# Redesigning a minibinder against a Vibrio helicase

The target was a superfamily II DNA and RNA helicase from Vibrio.

Target sequence: MHFQNLNNSNTLSLTPSAYQPCNLERLAKASSARKWILFTAQTHLPELKDLQTYSVDCEKIIQLKPSNKSNEMEVVIKAITSGNASAVVASGNIDAVAQKQLQQLGKDHDCDVFFSTSNTQYLH

Starting minibinder: QSEEEEEIEFWRRNLQSLLEQREEAKRNGRPFRQTIAAEAFFPPKEKSPEIRALWRAMMEVLEEIRQ

All structures and binding effects described here were computed, and none was measured.

## R33Q and E39V

R33Q and E39V, placed together in the starting design, shifted predicted binding unfavorably. Both positions lay in binder loops. R33 had rested against target L45, L51, C58 and I61 and hydrogen-bonded to the backbone of target P46, while E39 had hydrogen-bonded to target S67. The new design could not be placed reliably on the target. Valine has no side-chain group to continue the S67 bond, but the loss could not be assigned to either change, and both were dropped.

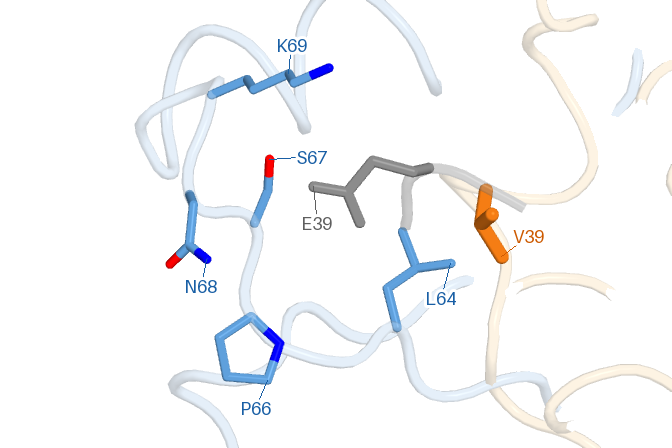
E39V overlaid on the earlier pose, with the old side chain gray, the new one orange, and target L64, P66, S67, N68 and K69 blue. These views use one predicted model apiece and draw its polar contacts as dashes; the text goes by what most predictions agree on, which may be fewer bonds.

## Q34M

With Q34M, predicted affinity rose sharply, giving a new best design so far. Q34, on the binder's strand, had paired backbone to backbone with target Q63. M34 kept that bond and added another with target I61. Elsewhere, binder N14 and S17 gained hydrogen bonds to target K65 and binder F32 met target L48, although binder E39, F41 and F42 lost some packing. The nonpolar methionine probably suited the neighborhood of target W36 and I62 better than an amide did.

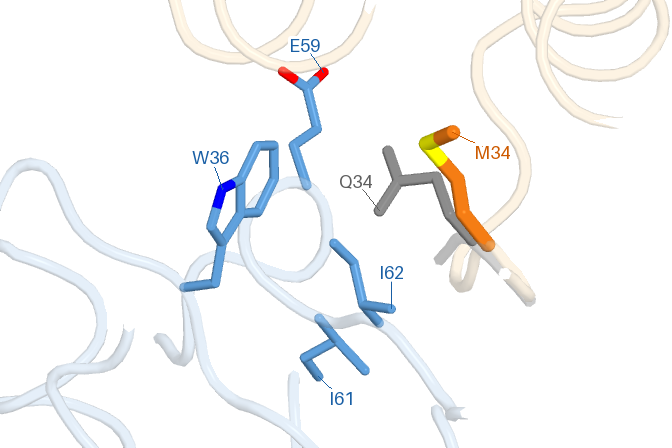
Q34M with target W36, E59, I61 and I62.

## A38Y

Applied to the best design so far, A38Y disfavored modelled binding and was discarded. The alanine, in the loop after the strand, had touched target L64 and V75. Tyrosine kept both and also reached target S67 and S70, but binder F32 left target L48 and L51, and binder N14 lost its bond to target K65. Making room for the ring may have displaced other parts of the binder.

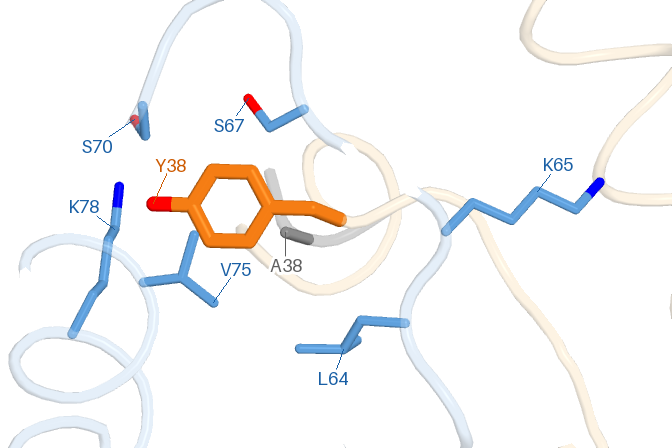
A38Y with target L64, S67, S70 and V75.

## I36T and E39Q

The sequence containing I36T and E39Q was predicted to bind far more loosely and was set aside. Binder I36 had lain against target I62 while its backbone paired with target Q63 and K65, and binder E39 had bonded to target S67. No dependable arrangement of the new complex emerged. Threonine brought a hydroxyl to a hydrophobic contact and glutamine removed a negative charge, so either or both could have been responsible.

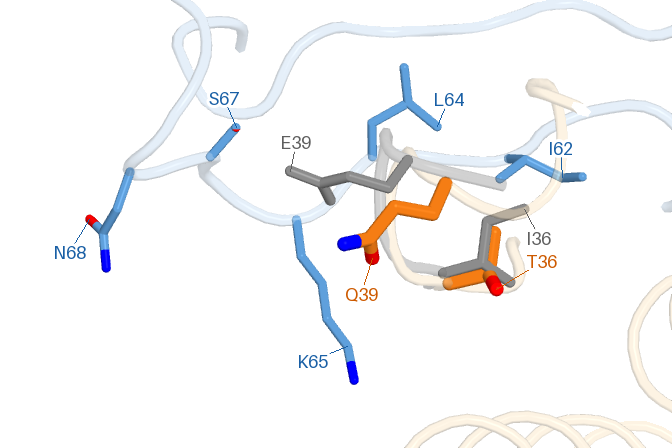
I36T and E39Q with target I62, L64, K65, S67 and N68.

## A38H

Computation placed A38H far below the best design so far, and alanine stayed. Histidine exchanged alanine's hydrophobic partners, target L64 and V75, for the polar S67 and K78. Binder F32 also parted from target C58, and binder F42 from target V75. Together with the tyrosine result, this suggested that position 38 accommodated rings poorly.

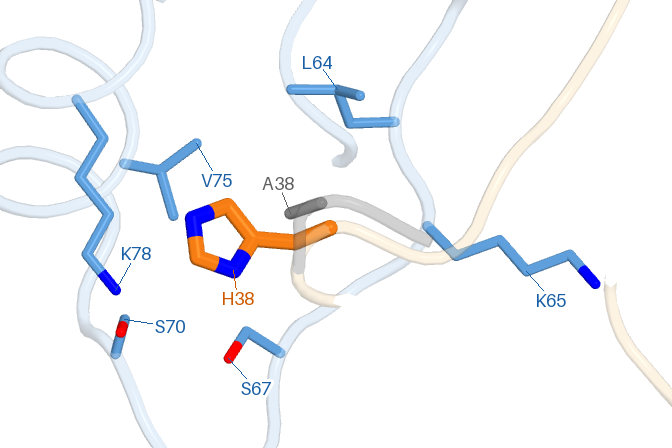
A38H with target L64, S67, V75 and K78.

## I36V

I36V shifted predicted binding favorably and was carried forward. Like isoleucine, valine touched target I62 and maintained the backbone bonds to target Q63 and K65. It is a smaller hydrophobic residue with the same branching that suits a strand, but the unchanged contacts did not explain the gain.

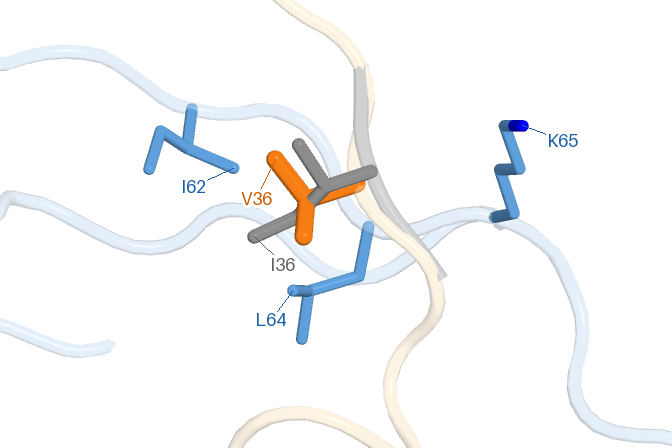
I36V with target I62, L64 and K65.

## E7F

With E7F, computed affinity fell steeply, so glutamate was retained. E7, in the binder's first helix, had only grazed target K69, yet the phenylalanine design had no well-defined position on the target. Losing a favorable charge near that lysine may have contributed, although so slight a contact hardly accounted for the effect.

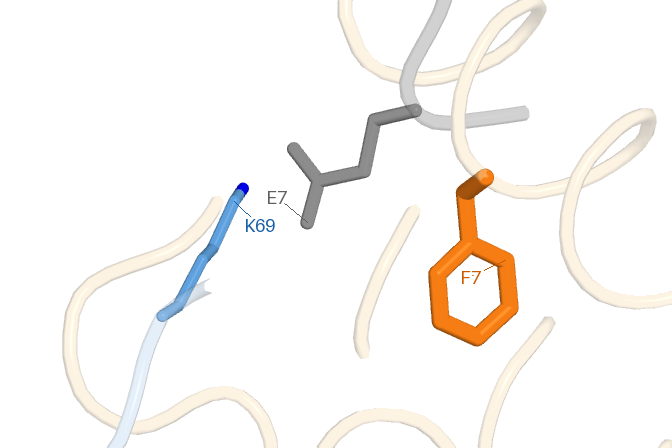
E7F overlaid on the earlier pose, with target K69.

## N14E and I65Y

Applied together, N14E and I65Y strongly disfavored predicted binding, and the pair was rejected. In the first helix, E14 turned a hydrogen bond with target K65 into a salt bridge. In the second, Y65 leaned on target E59, whereas isoleucine had brushed target W36. Meanwhile, binder R30 lost its bond to the backbone of target E59, and binder F32 left target L45 and L48. Those losses may have outweighed the attractive local contacts.

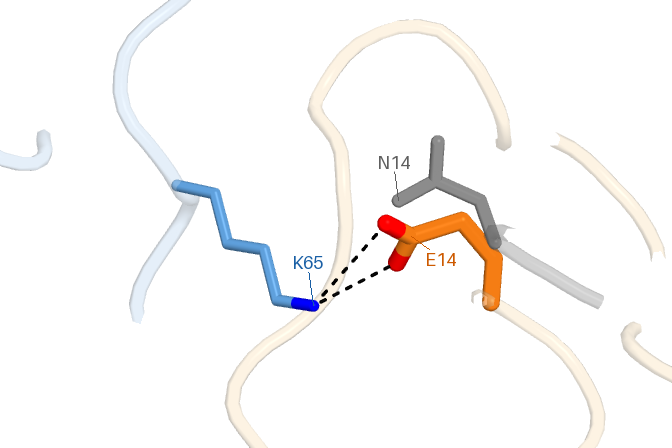
N14E with target K65.

## N28S, R33I, E39D and I65Y

The sequence containing N28S, R33I, E39D and I65Y was predicted to bind more tightly and became the best design so far. Position 28 had no lasting target contact before or after. Binder R33 had by now touched only target L45, and isoleucine added target I61, a natural match for a hydrophobic side chain. The shorter D39 kept the bond to target S67, bonded to the backbone of target N68 and lay against target K69. Binder Y65 again met target E59.

Binder A38 also gained a backbone bond with target K65, while binder N14 and S17 lost their bonds to that lysine. No single change could be credited with the improvement.

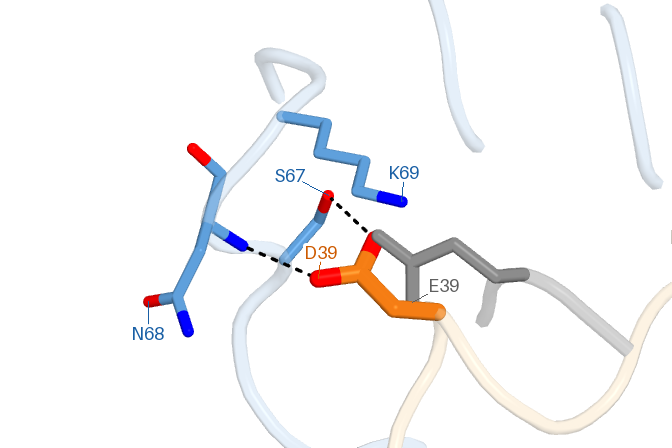
E39D with target S67, N68 and K69.

## P31H and D39S

Computation ranked P31H with D39S below the best design so far, and neither was kept. In the loop before the strand, histidine traded proline's contact with target C58 for target L48 and a hydrogen bond to target Q52. Serine only skimmed target S67, giving up aspartate's network with S67, N68 and K69. That loss was a plausible cause, though the histidine could have shared in it.

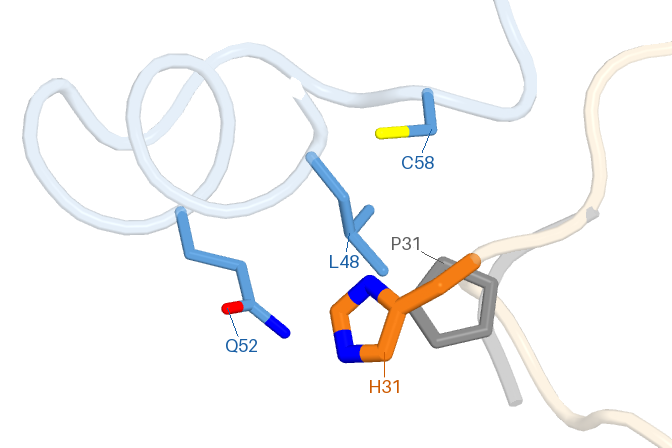
P31H with target L48, Q52 and C58.

## A37D and Y65L

A37D and Y65L left predicted binding about where it was and were not adopted. On the strand, D37 remained at the fringe of target K65, as alanine had been, and brushed target P66. L65 largely gave up tyrosine's contact with target E59. Binder E63 gained a salt bridge with target R34, and binder R66 a bond to its backbone, perhaps in compensation.

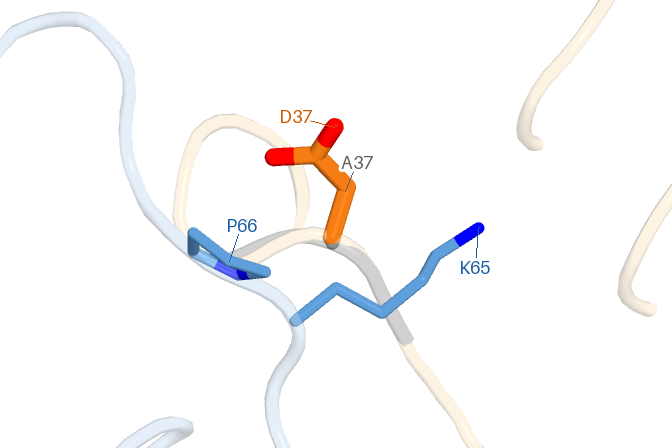
A37D with target K65 and P66.

## T35P

With T35P, modelled affinity fell, and threonine stayed. Binder T35 had rested on target Q63 and K65, which proline scarcely reached. Proline also lacks a backbone NH and restricts the chain's shape, so it probably fitted poorly between the strand residues that paired with the target.

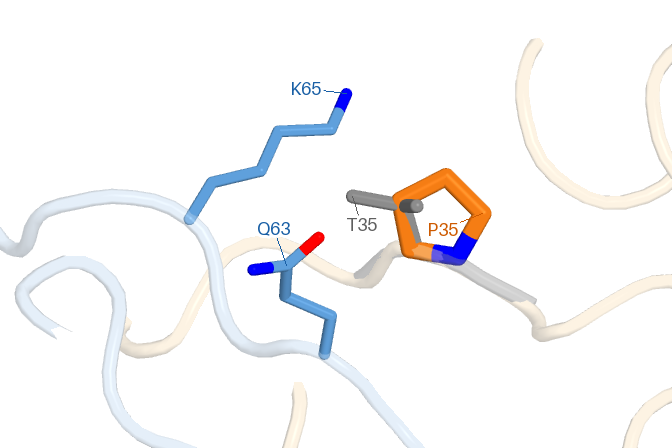
T35P with target Q63 and K65.

## K45E

K45E was essentially neutral for predicted binding and was not retained. Neither side chain at this binder loop position made a persistent target contact, which probably explained why reversing the charge mattered so little.

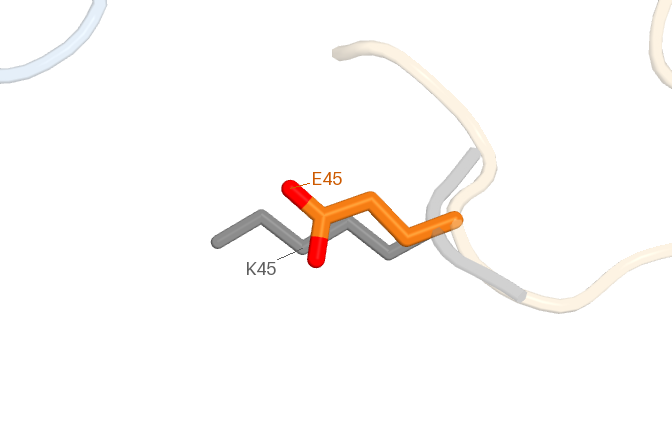
K45E, with no target residue near enough to be drawn.

## N14E

The sequence containing N14E as its only new change was predicted to bind with much the same tightness, so asparagine stayed. N14 no longer had a regular target partner. Glutamate formed a salt bridge with target K65, and binder E7 gained one with target K69. Such pairs often barely repay the cost of shedding water. Since Y65 was present here too, the earlier large loss from N14E with I65Y apparently depended on the surrounding sequence.

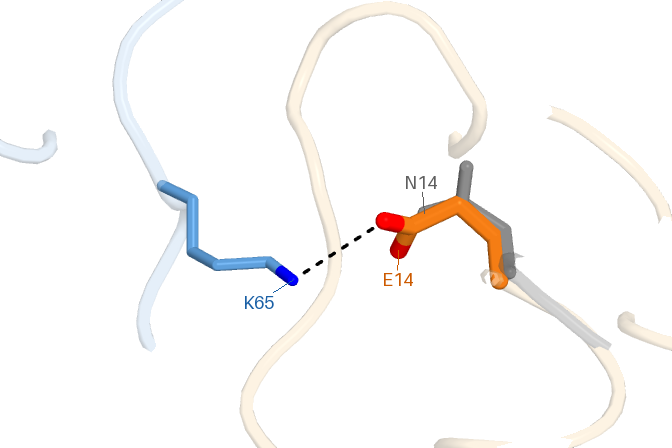
N14E with target K65.

## R66W

Computation placed R66W level with the best design so far, and arginine was kept. Near the end of the binder's second helix, R66 had lain against target W36 and K60. Tryptophan preserved both contacts and extended to target R34 and K35, but covering more surface brought no evident benefit.

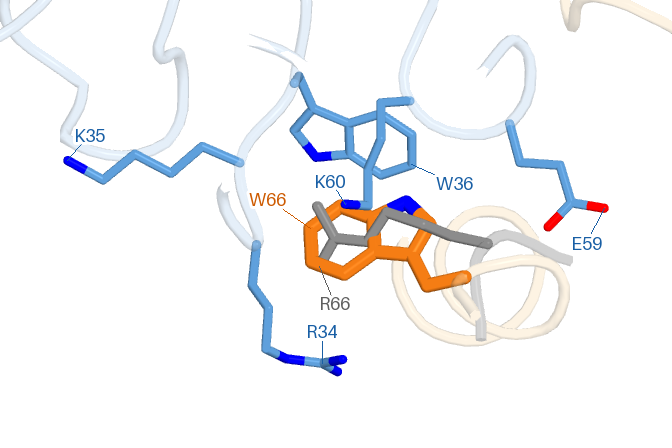
R66W with target R34, K35, W36, E59 and K60.

## S17N, I33L, M34V and E63V

S17N, I33L, M34V and E63V together shifted predicted binding very unfavorably and were discarded. In the helices, N17 came just within reach of target K65, and V63, like the glutamate, only grazed target W36. L33 kept target I61 but exchanged target L45 for C58, while V34 preserved the backbone bond to target Q63. Binder T35 lost its packing with target Q63, and binder Y65 with target E59. Removal of the previously beneficial methionine was a reasonable suspect, but its effect was not isolated.

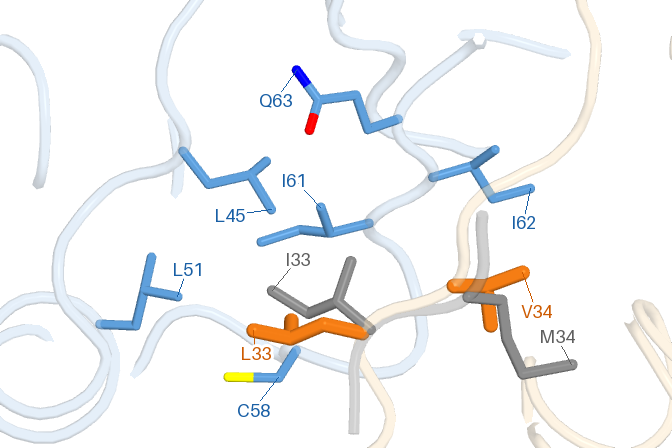
I33L and M34V with target L45, L51, C58, I61, I62 and Q63.

## E6R and L18A

With E6R and L18A, predicted affinity rose, and both were carried forward. Neither first-helix position held a consistent target contact before or after. Elsewhere, binder I33 gained target C58 and binder R66 gained target K35, while binder L62 lost target I62. The effect may have been indirect, and the contacts did not establish its cause.

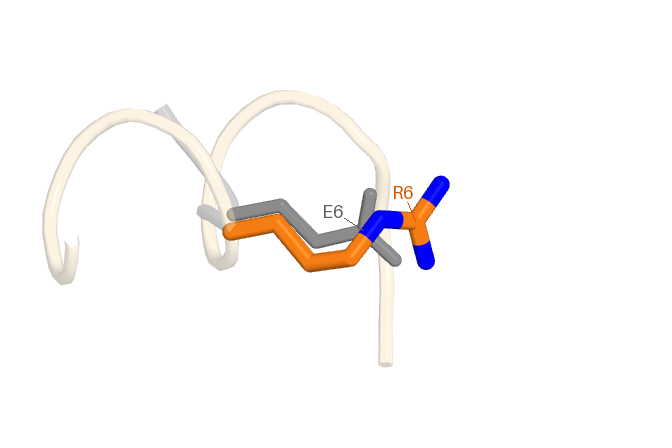
E6R, with no target residue near enough to be drawn.

## T35S

Applied to the best design so far, T35S was about neutral for modelled binding and was not adopted. Serine, lacking threonine's methyl group, kept target K65 but lost target Q63, while binder L62 regained target I62. This tolerance suggested that proline's earlier penalty involved more than the Q63 contact.

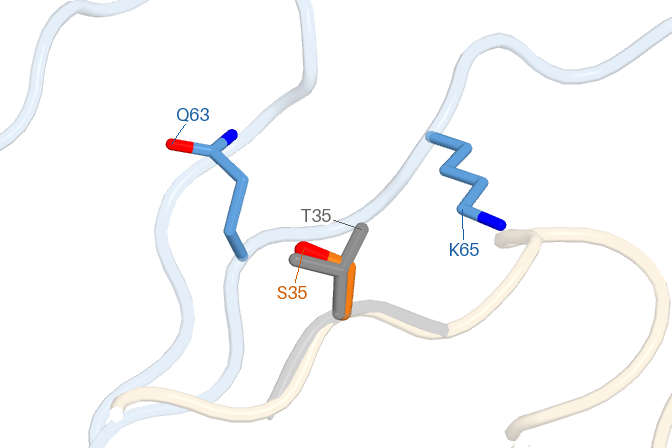
T35S with target Q63 and K65.

## The resulting design

The best design overall combined E6R, L18A, N28S, R33I, Q34M, I36V, E39D and I65Y. It was predicted to bind far better than the starting design, through a confidently modelled interface.

Final sequence: QSEEEREIEFWRRNLQSALEQREEAKRSGRPFIMTVAADAFFPPKEKSPEIRALWRAMMEVLEEYRQ

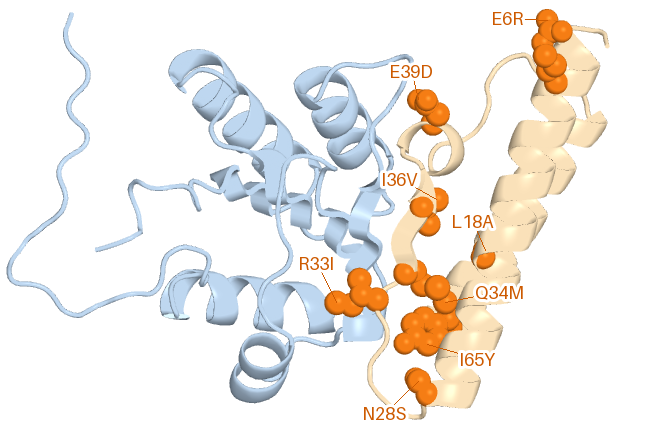
The whole final complex, with the target pale blue, the binder pale orange and the side chains that differ from the start as orange spheres.

## What this target wants from a binder

The predictions favored a binder whose residues 34 to 38 paired backbone to backbone with target Q63 and K65. Methionine at 34 and valine at 36, both against target I62, were the changes shown to help individually. Position 35 accepted threonine or serine, and position 38 did best as alanine.

Hydrophobic contacts flanked this pairing. Binder I33 covered target L45, C58 and I61, and binder P31 met target L48 and C58. Binder F41 lay against target W36, L38, I62 and L64, binder F42 against target L38, K78, A79 and S82, and binder L62 against target W36, although these three were never varied. At binder position 39, the favored designs used aspartate to engage the target's S67 to K69 loop, with the caveat that positions 31, 33 and 39 were only changed alongside others.

The predictions argued against proline at binder position 35, rings at 38 and phenylalanine at 7, and against every tested combination that removed the acid at 39. Extra salt bridges or a broader side chain at the edge of the interface did not by themselves improve predicted binding.